# Side-chain replacements in a minibinder against an HPr-rel-A system PqqD family protein

The target, an HPr-rel-A system PqqD family protein from Sphingomonadaceae: MTTPTYSTDFPQSCRTHPIDGMTLVFHRPSGTTHFLDSPVPEMLALLADRPMDAARLTAALCARLALREDEEARAVVEARLAELVGVGLVQAR

The starting design, a minibinder of 93 residues: GFSIVSVKPTPDEGEYIGQVRVFDKKGNVSLTDKFRFRVNLKNVKPEIDEDNLEGTFRLLIVAMKEALKQIKDKDHRAILKFLISKLKKALAQ

The two are predicted to dock like this:
Amino acid sequence: MTTPTYSTDFPQSCRTHPIDGMTLVFHRPSGTTHFLDSPVPEMLALLADRPMDAARLTAALCARLALREDEEARAVVEARLAELVGVGLVQAR
Amino acid sequence: GFSIVSVKPTPDEGEYIGQVRVFDKKGNVSLTDKFRFRVNLKNVKPEIDEDNLEGTFRLLIVAMKEALKQIKDKDHRAILKFLISKLKKALAQ
């Protein structure tokens, strides 16, 4: 039973611009622009620092955002990871 | 949720091929067919260009307005209108 390790080419593969409570991210390899809100930019920054699985990412994200690490936080992180993998901003191995 | 706008120039100056994907907070997705559109702006790239943010934002606004012609989901339409409004506000500053 192997859990995926997630990684990203963010920020090197991207151009970013802040816009009133959101982050615009242009992903150069796909040629797409993403409109992202919290916690996605924070997740990308954490994965940019090092690859990690969902459990480690949840712990790191909760620590950064001063949130309780619970089942709801894990479910949010996993849902966002699936979306990010689907659009190519994050890779699962 | 977040939204993804794909814009690629064609060989015809001022013409682009766009496609838009919208995710809501429940994970439901709307995806447009690819569409052609024109803007009266010369050689504007879909990549975020800090030296021409006005061009970048106007291109994204037109693409999202074209996407509204295809997207029927009430919540997804509201998300696109919100993003268009944010870009217009940024242009006014």

The site centres on a target strand that includes Thr33, His34 and Phe35. The binder's first strand pairs with it through backbone hydrogen bonds, from binder Ser3 to target Phe35 and from binder Val5 to target Thr33. The binder's two helices cover a largely hydrophobic surface around target Ile19, Met22 and Phe35, while its Phe2 and Phe23 rest against Glu83 and Val87 on a target helix. A binder loop spanning Glu47 to Glu50 lies beside target Arg15, His17, Phe26 and Arg28.

Every structure and outcome here reflects how a predictive model sees the interface, and none is an experimental measurement.

## Round 1. Isoleucine 4 to valine

Replacing isoleucine 4 with valine in the binder's first strand leaves predicted affinity about the same. Valine is one carbon smaller but keeps the branched shape that suits a strand, and it meets the same target residues, Thr32, His34 and Val87. Elsewhere, the salt bridge to target Arg15 passes from binder Glu47 to Glu50. The starting design is retained.

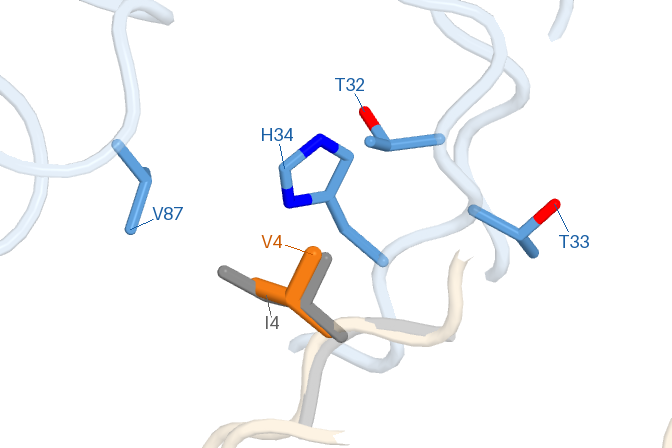
Isoleucine 4 to valine, with the old side chain in gray, the new one in orange and target Thr32, Thr33, His34 and Val87 in blue. Dashes in these pictures mark polar contacts in a single prediction; some don't hold up in repeat predictions, and the text doesn't count them.

## Round 2. Leucine 53 to isoleucine

Changing leucine 53 to isoleucine in the binder's first helix is expected to hurt. Isoleucine keeps the contact with target His17 and adds one with Phe26, so lost packing is not the explanation. Its branch close to the backbone may be less comfortable in a helix. Leucine stays.

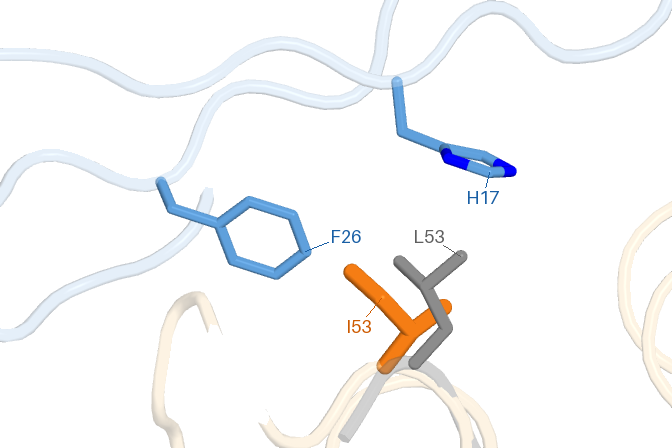
Leucine 53 to isoleucine beside target His17 and Phe26, with the old binder laid onto the new pose.

## Round 3. Leucine 87 to valine

Predicted affinity decreases when leucine 87, in the binder's second helix, becomes valine. Leucine touches both target Ile19 and Phe35, whereas the shorter valine reaches only Phe35, and the binder loop near target Arg15 also rearranges. These changes need not be the cause, since valine's low preference for helices could also contribute. The replacement is dropped.

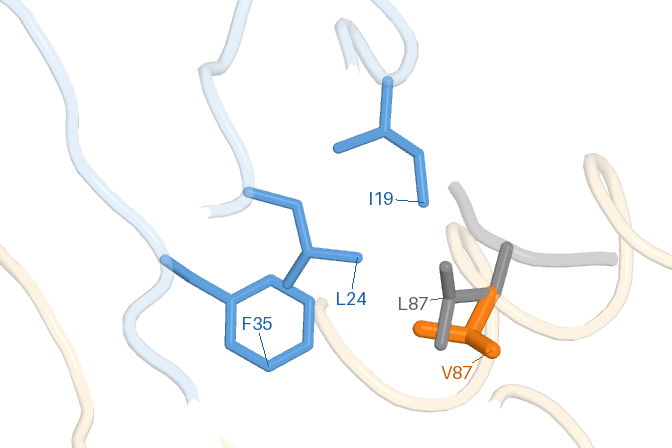
Leucine 87 to valine, with target Ile19, Leu24 and Phe35.

## Round 4. Aspartate 49 to proline

With loop residue aspartate 49 changed to proline, the design is expected to be a weaker binder. Aspartate only grazes target Arg15, and proline has no lasting contact. The pose shifts, and binder Val5 replaces Ser3 as the backbone partner of target Phe35. Proline's rigid ring may reshape the loop and disturb how the binder sits. Aspartate is kept.

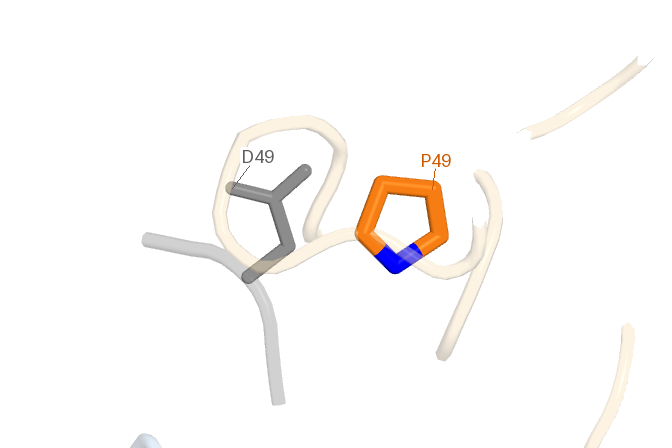
Aspartate 49 to proline, with the old binder superimposed on the new pose.

## Round 5. Glutamate 47 to aspartate

Shortening glutamate 47 to aspartate in the same binder loop lowers predicted affinity. Glutamate lies against target Arg15 and Phe26 and forms salt bridges with Arg15 and Arg28. Aspartate holds none of these contacts despite having the same charge, which suggests that it lacks the reach. Binder Ile48 also loses its backbone hydrogen bond to target Arg15. The change is discarded.

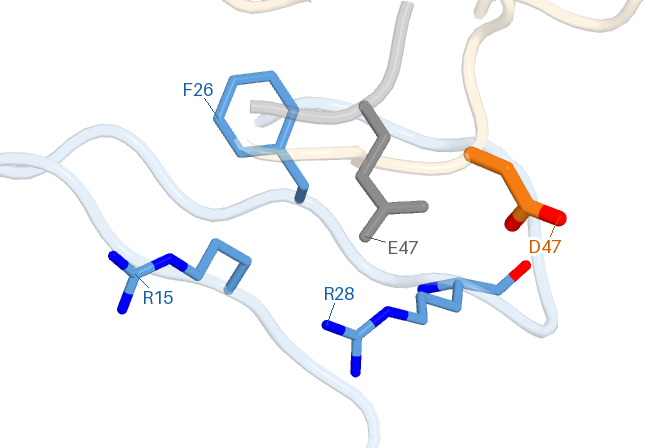
Glutamate 47 to aspartate near target Arg15, Phe26 and Arg28.

## Round 6. Leucine 87 to aspartate

Replacing the binder's leucine 87 with aspartate is expected to make little difference. Like valine in round 3, aspartate keeps target Phe35 and loses Ile19, so that loss alone cannot account for valine's result. The contacts do not explain why a charge is tolerated beside this hydrophobic surface. The starting design remains the best so far.

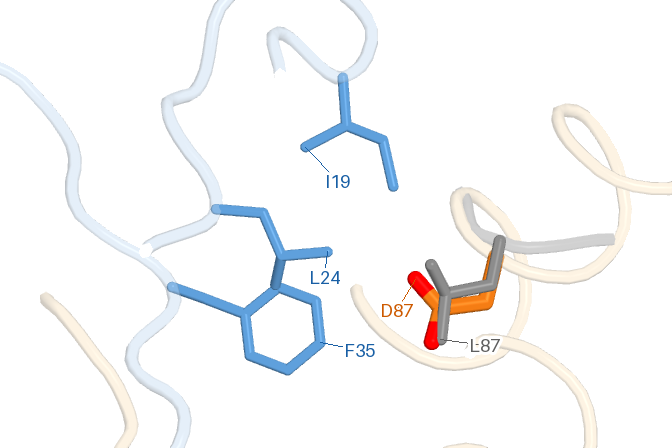
Leucine 87 to aspartate, with target Ile19, Leu24 and Phe35.

## Round 7. Lysine 25 to arginine

Predicted affinity holds steady when lysine 25, in a binder loop, becomes arginine. Lysine brushes target Arg80, and arginine brushes both Asp37 and Arg80, preserving the positive charge without making a firm interaction. Binder Leu87 and Ala90 lose touch with target Ile19 at no evident cost. The replacement is not carried forward.

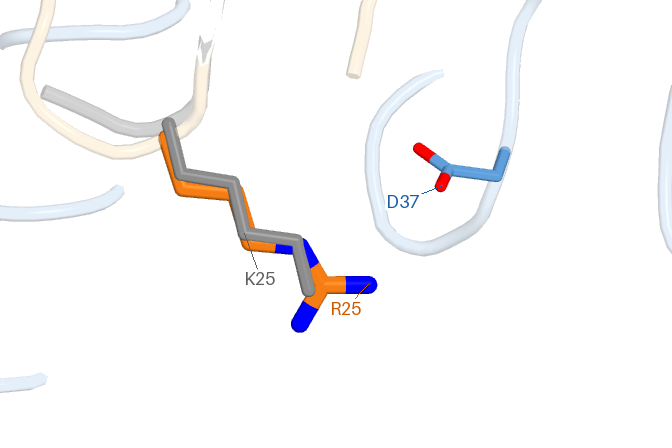
Lysine 25 to arginine near target Asp37.

## Round 8. Threonine 56 to phenylalanine

Changing threonine 56 to phenylalanine in the binder's first helix is expected to help. Threonine makes no consistent contact, whereas the aromatic ring reaches target Thr33. The larger side chain probably fills space between the helix and the target's sheet, and the gain comes even though binder Glu47 loses its salt bridge to target Arg15. This becomes the best design so far.

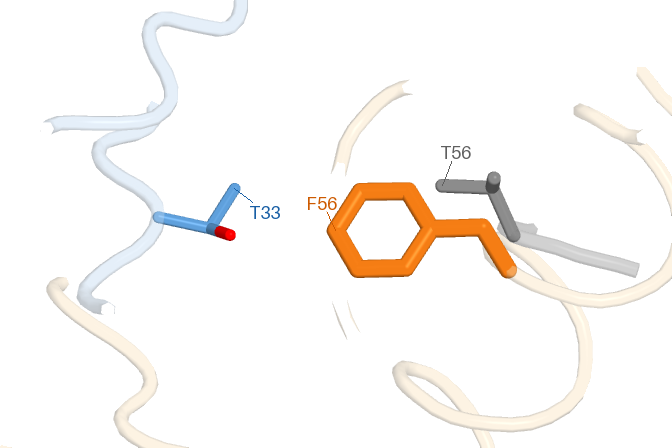
Threonine 56 to phenylalanine beside target Thr33.

## Round 9. Aspartate 24 to asparagine

On the design carrying Phe56, changing aspartate 24 to asparagine has no clear effect on predicted affinity. This residue of the binder's second strand goes from a marginal contact with target Glu83 to no regular contact. Removing a negative charge near a glutamate could ease repulsion, but the two seem too loosely associated for it to matter. Aspartate stays.

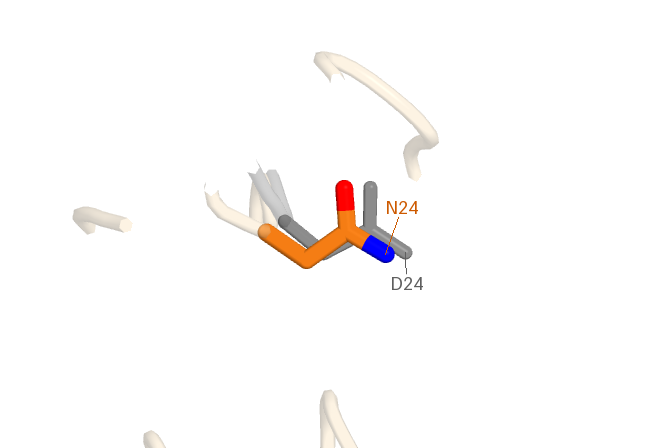
Aspartate 24 to asparagine in the binder.

## Round 10. Arginine 21 to leucine

The design is expected to bind about as well with arginine 21, also in its second strand, changed to leucine. Arginine skims target Gly86 and Val87, and leucine skims only Val87. A hydrophobic side chain apparently buries too little surface here to add anything, and it is not adopted.

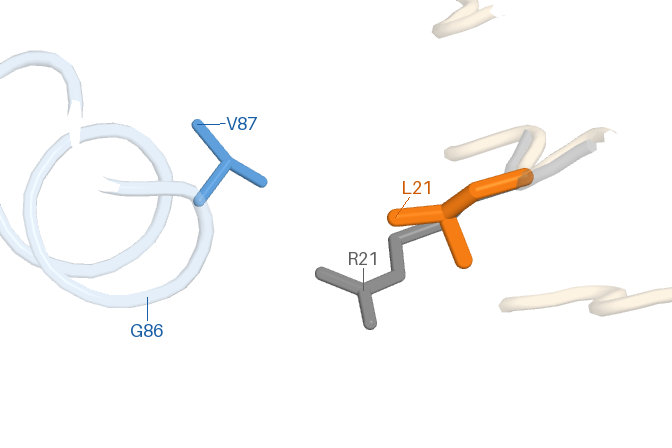
Arginine 21 to leucine near target Gly86 and Val87.

## Round 11. Phenylalanine 57 to glutamine

Predicted affinity falls sharply when phenylalanine 57, in the binder's first helix, becomes glutamine. The ring rests on target Ile19 and Leu24, while the polar glutamine scarcely reaches Ile19. The pose shifts, and binder Ser3 changes its backbone partner from target Phe35 to Asp37. The ring probably seats the helix on this hydrophobic patch, and it is retained.

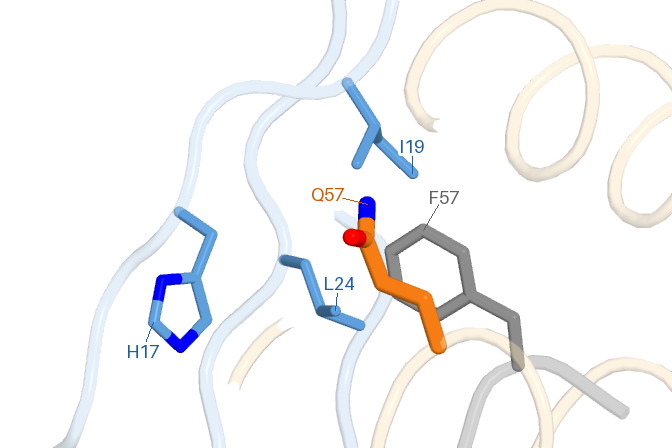
Phenylalanine 57 to glutamine, with target His17, Ile19 and Leu24.

## Round 12. Leucine 60 to lysine

With leucine 60 in its first helix changed to lysine, the design is expected to be a much stronger binder. Leucine contacts target Thr33 and Phe35, and lysine keeps only Thr33. The larger change is in the binder's first strand, whose pairing slides by two residues. Its Ser3, Val5 and Val7 now form backbone hydrogen bonds with target Asp37, Phe35 and Thr33, respectively. Binder Phe2 also gains target Phe35, and binder Ser3 gains target Arg80.

The longer pairing plausibly supplies the benefit, although how lysine promotes it is unclear. Related strand contacts accompany poorer outcomes in rounds 4 and 11, so sliding alone is not sufficient. This design, with Phe56 and Lys60, is now the best so far.

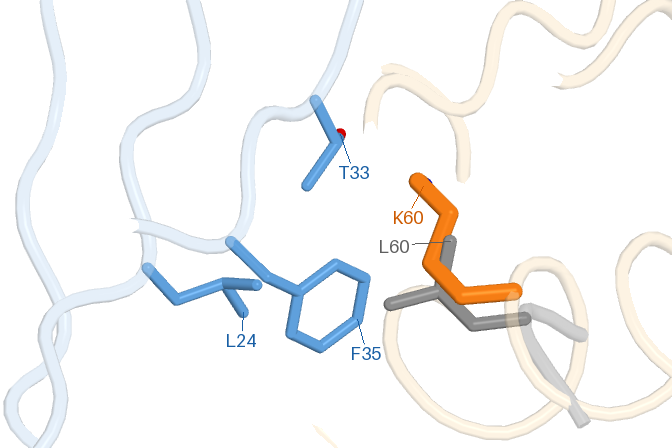
Leucine 60 to lysine, with target Leu24, Thr33 and Phe35.

## Round 13. Aspartate 49 to glutamate

Lengthening the binder's aspartate 49 to glutamate leaves predicted affinity essentially unchanged. Where aspartate hardly meets target Arg15, glutamate forms a salt bridge with it, lies against Phe26 and hydrogen bonds to His17. The cost of removing water from these groups and ordering a flexible side chain may offset the new contacts. The replacement is set aside.

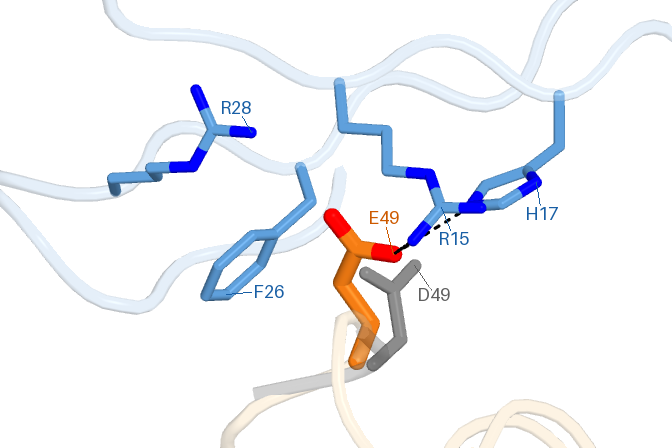
Aspartate 49 to glutamate near target Arg15, His17, Phe26 and Arg28.

## Round 14. Phenylalanine 57 to leucine

Changing the binder's phenylalanine 57 to leucine is expected to hurt considerably. Firm packing against target Ile19 gives way to glancing contacts with Ile19 and Leu24. The pose shifts, and binder Ser3 returns from target Asp37 to Phe35. Together with round 11, this suggests that the position needs the ring's size and shape as well as its hydrophobicity. Phenylalanine stays.

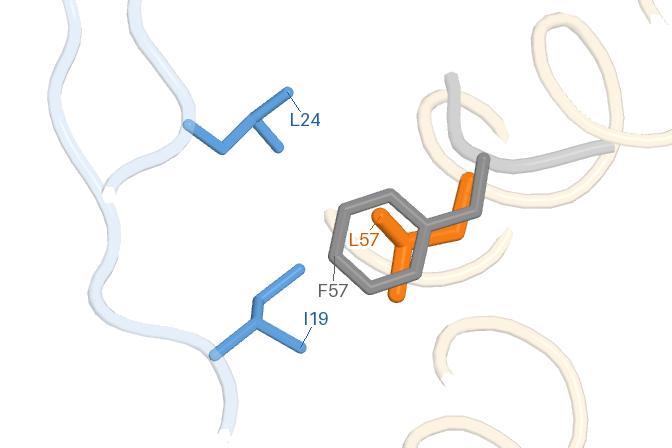
Phenylalanine 57 to leucine beside target Ile19 and Leu24.

## Round 15. Glutamate 47 to arginine

A much weaker binder is expected when glutamate 47 becomes arginine. By this stage the glutamate only brushes target Phe26, and arginine finds no stable partner, so direct contacts explain little. A positive charge may be unwelcome near target Arg15 and Arg28, although round 5 suggests that length matters too. Glutamate is kept.

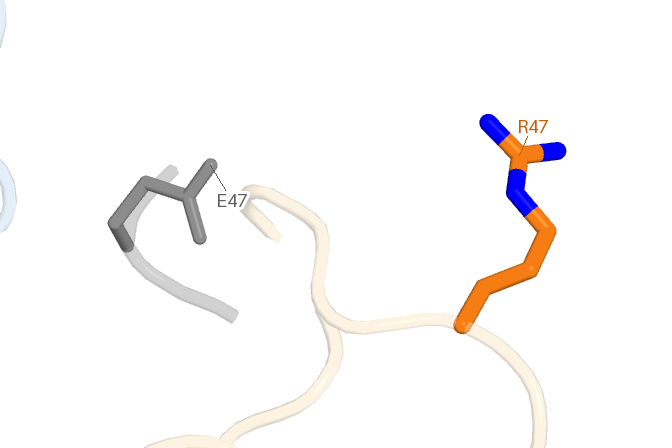
Glutamate 47 to arginine, with the old binder overlaid on the new pose.

## Round 16. Glutamate 50 to tyrosine

Replacing glutamate 50 with tyrosine in the binder loop is expected neither to help nor to hurt. Glutamate makes only a faint contact with target Arg15, while tyrosine lies against Arg15 and Thr16 and hydrogen bonds to the Thr16 backbone. As in round 13, extra contacts from this loop bring no clear benefit, and the change is not kept.

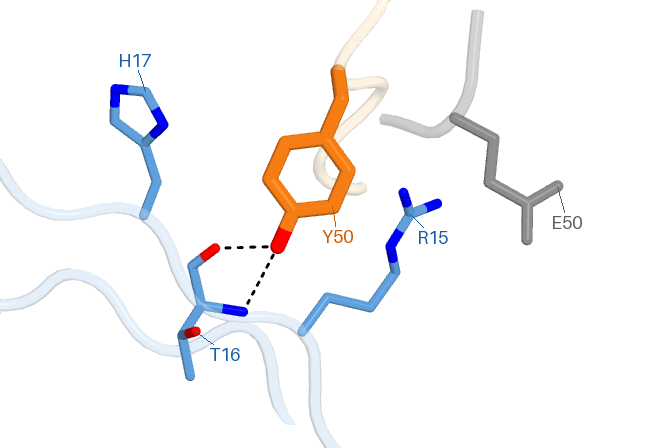
Glutamate 50 to tyrosine near target Arg15, Thr16 and His17, with the old binder laid onto the new pose.

## Round 17. Valine 7 to threonine

Predicted affinity decreases greatly when valine 7, in the binder's first strand, becomes threonine. Valine pairs with the backbone of target Thr33 and rests its side chain on Phe35. Threonine loses both interactions and merely grazes Gly31. Because the two side chains are similar in shape, the likely problem is a hydroxyl where a methyl group suits the aromatic neighbour. Valine is retained.

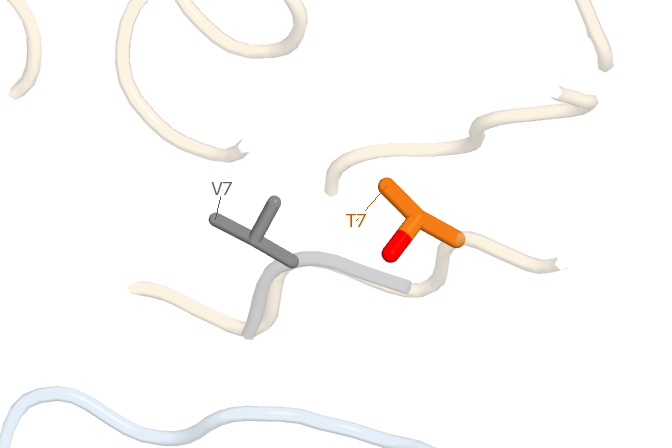
Valine 7 to threonine, with the old binder superimposed on the new pose.

## Round 18. Arginine 21 to glutamine

Changing the binder's arginine 21 to glutamine leaves predicted affinity much as it was. Light contact with target Gly86 and Val87 narrows to Val87 alone. Charged, hydrophobic and neutral polar residues have all fared similarly here, as might be expected of a peripheral position. Arginine stays.

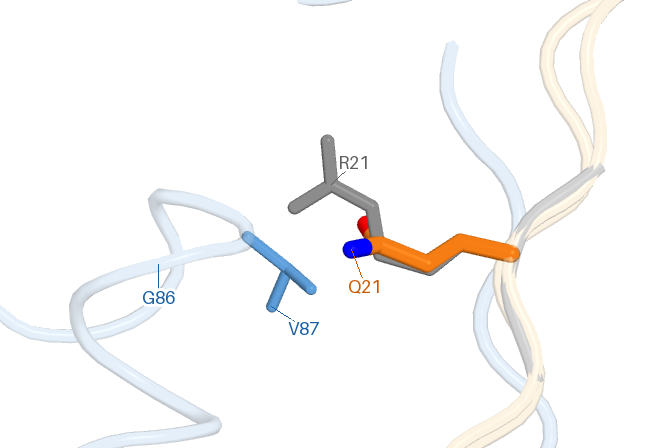
Arginine 21 to glutamine near target Gly86 and Val87.

## Round 19. Valine 7 to arginine

Replacing the binder's valine 7 with arginine is expected to hurt severely. Arginine keeps neither the backbone bond to target Thr33 nor the packing against Phe35. The pose shifts, and binder Ser3 loses target Asp37 and Arg80. As with threonine, removing a compact nonpolar side chain appears to loosen the strand pairing. The replacement is rejected.

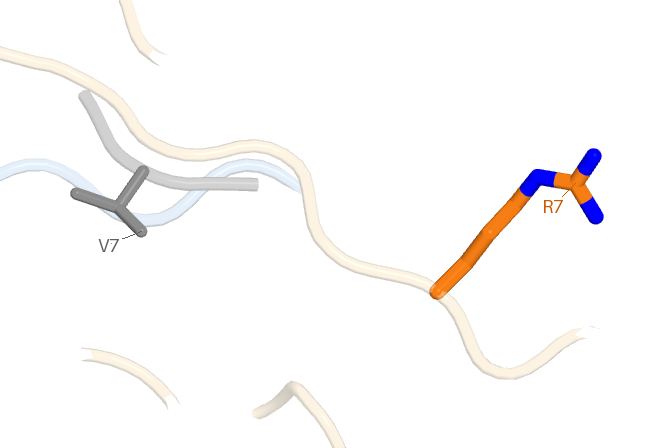
Valine 7 to arginine, with the old binder overlaid on the new pose.

## The final design and what the target favors

The best design overall comes from round 12 and carries two replacements, threonine 56 to phenylalanine and leucine 60 to lysine. It is expected to be a much stronger binder than the starting design, and its interface is predicted with confidence.

Final sequence: GFSIVSVKPTPDEGEYIGQVRVFDKKGNVSLTDKFRFRVNLKNVKPEIDEDNLEGFFRLKIVAMKEALKQIKDKDHRAILKFLISKLKKALAQ

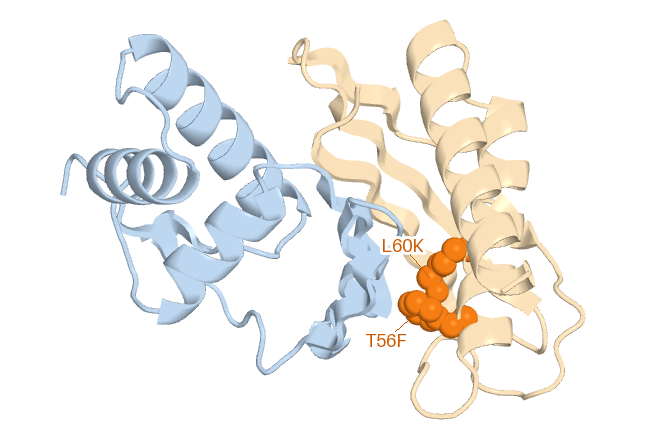
The final complex, with the target in pale blue, the binder in pale orange and the replaced side chains, Phe56 and Lys60, as orange spheres.

The predictions favor an extended strand pairing, with binder Ser3, Val5 and Val7 bonded to the backbone of target Asp37, Phe35 and Thr33. Binder position 7 appears to need a compact nonpolar side chain against target Phe35, which is also surrounded by the binder's Phe2, Val5, Met64, Leu83 and Leu87. Binder Ile4 and Phe23 cover the target helix around Glu83, while binder Lys25 and Lys86 form salt bridges with target Asp37 and Asp20, respectively.

On the binder's first helix, the predictions favor leucine at 53 against target His17, phenylalanine at 56 against target Phe26 and Thr33, and phenylalanine at 57 against target Ile19. With Phe56 present, they strongly prefer lysine to leucine at 60, beside target Thr33.

They disfavor a smaller side chain at binder position 57, a polar or charged one at 7, isoleucine at 53, valine at 87, proline at 49, and shortening or reversing the charge of Glu47. The replacements tried at positions 21 and 24, and added contacts from 49 and 50, offer little. Predicted affinity seems to depend most on keeping the strand paired and the first helix seated on the target's sheet.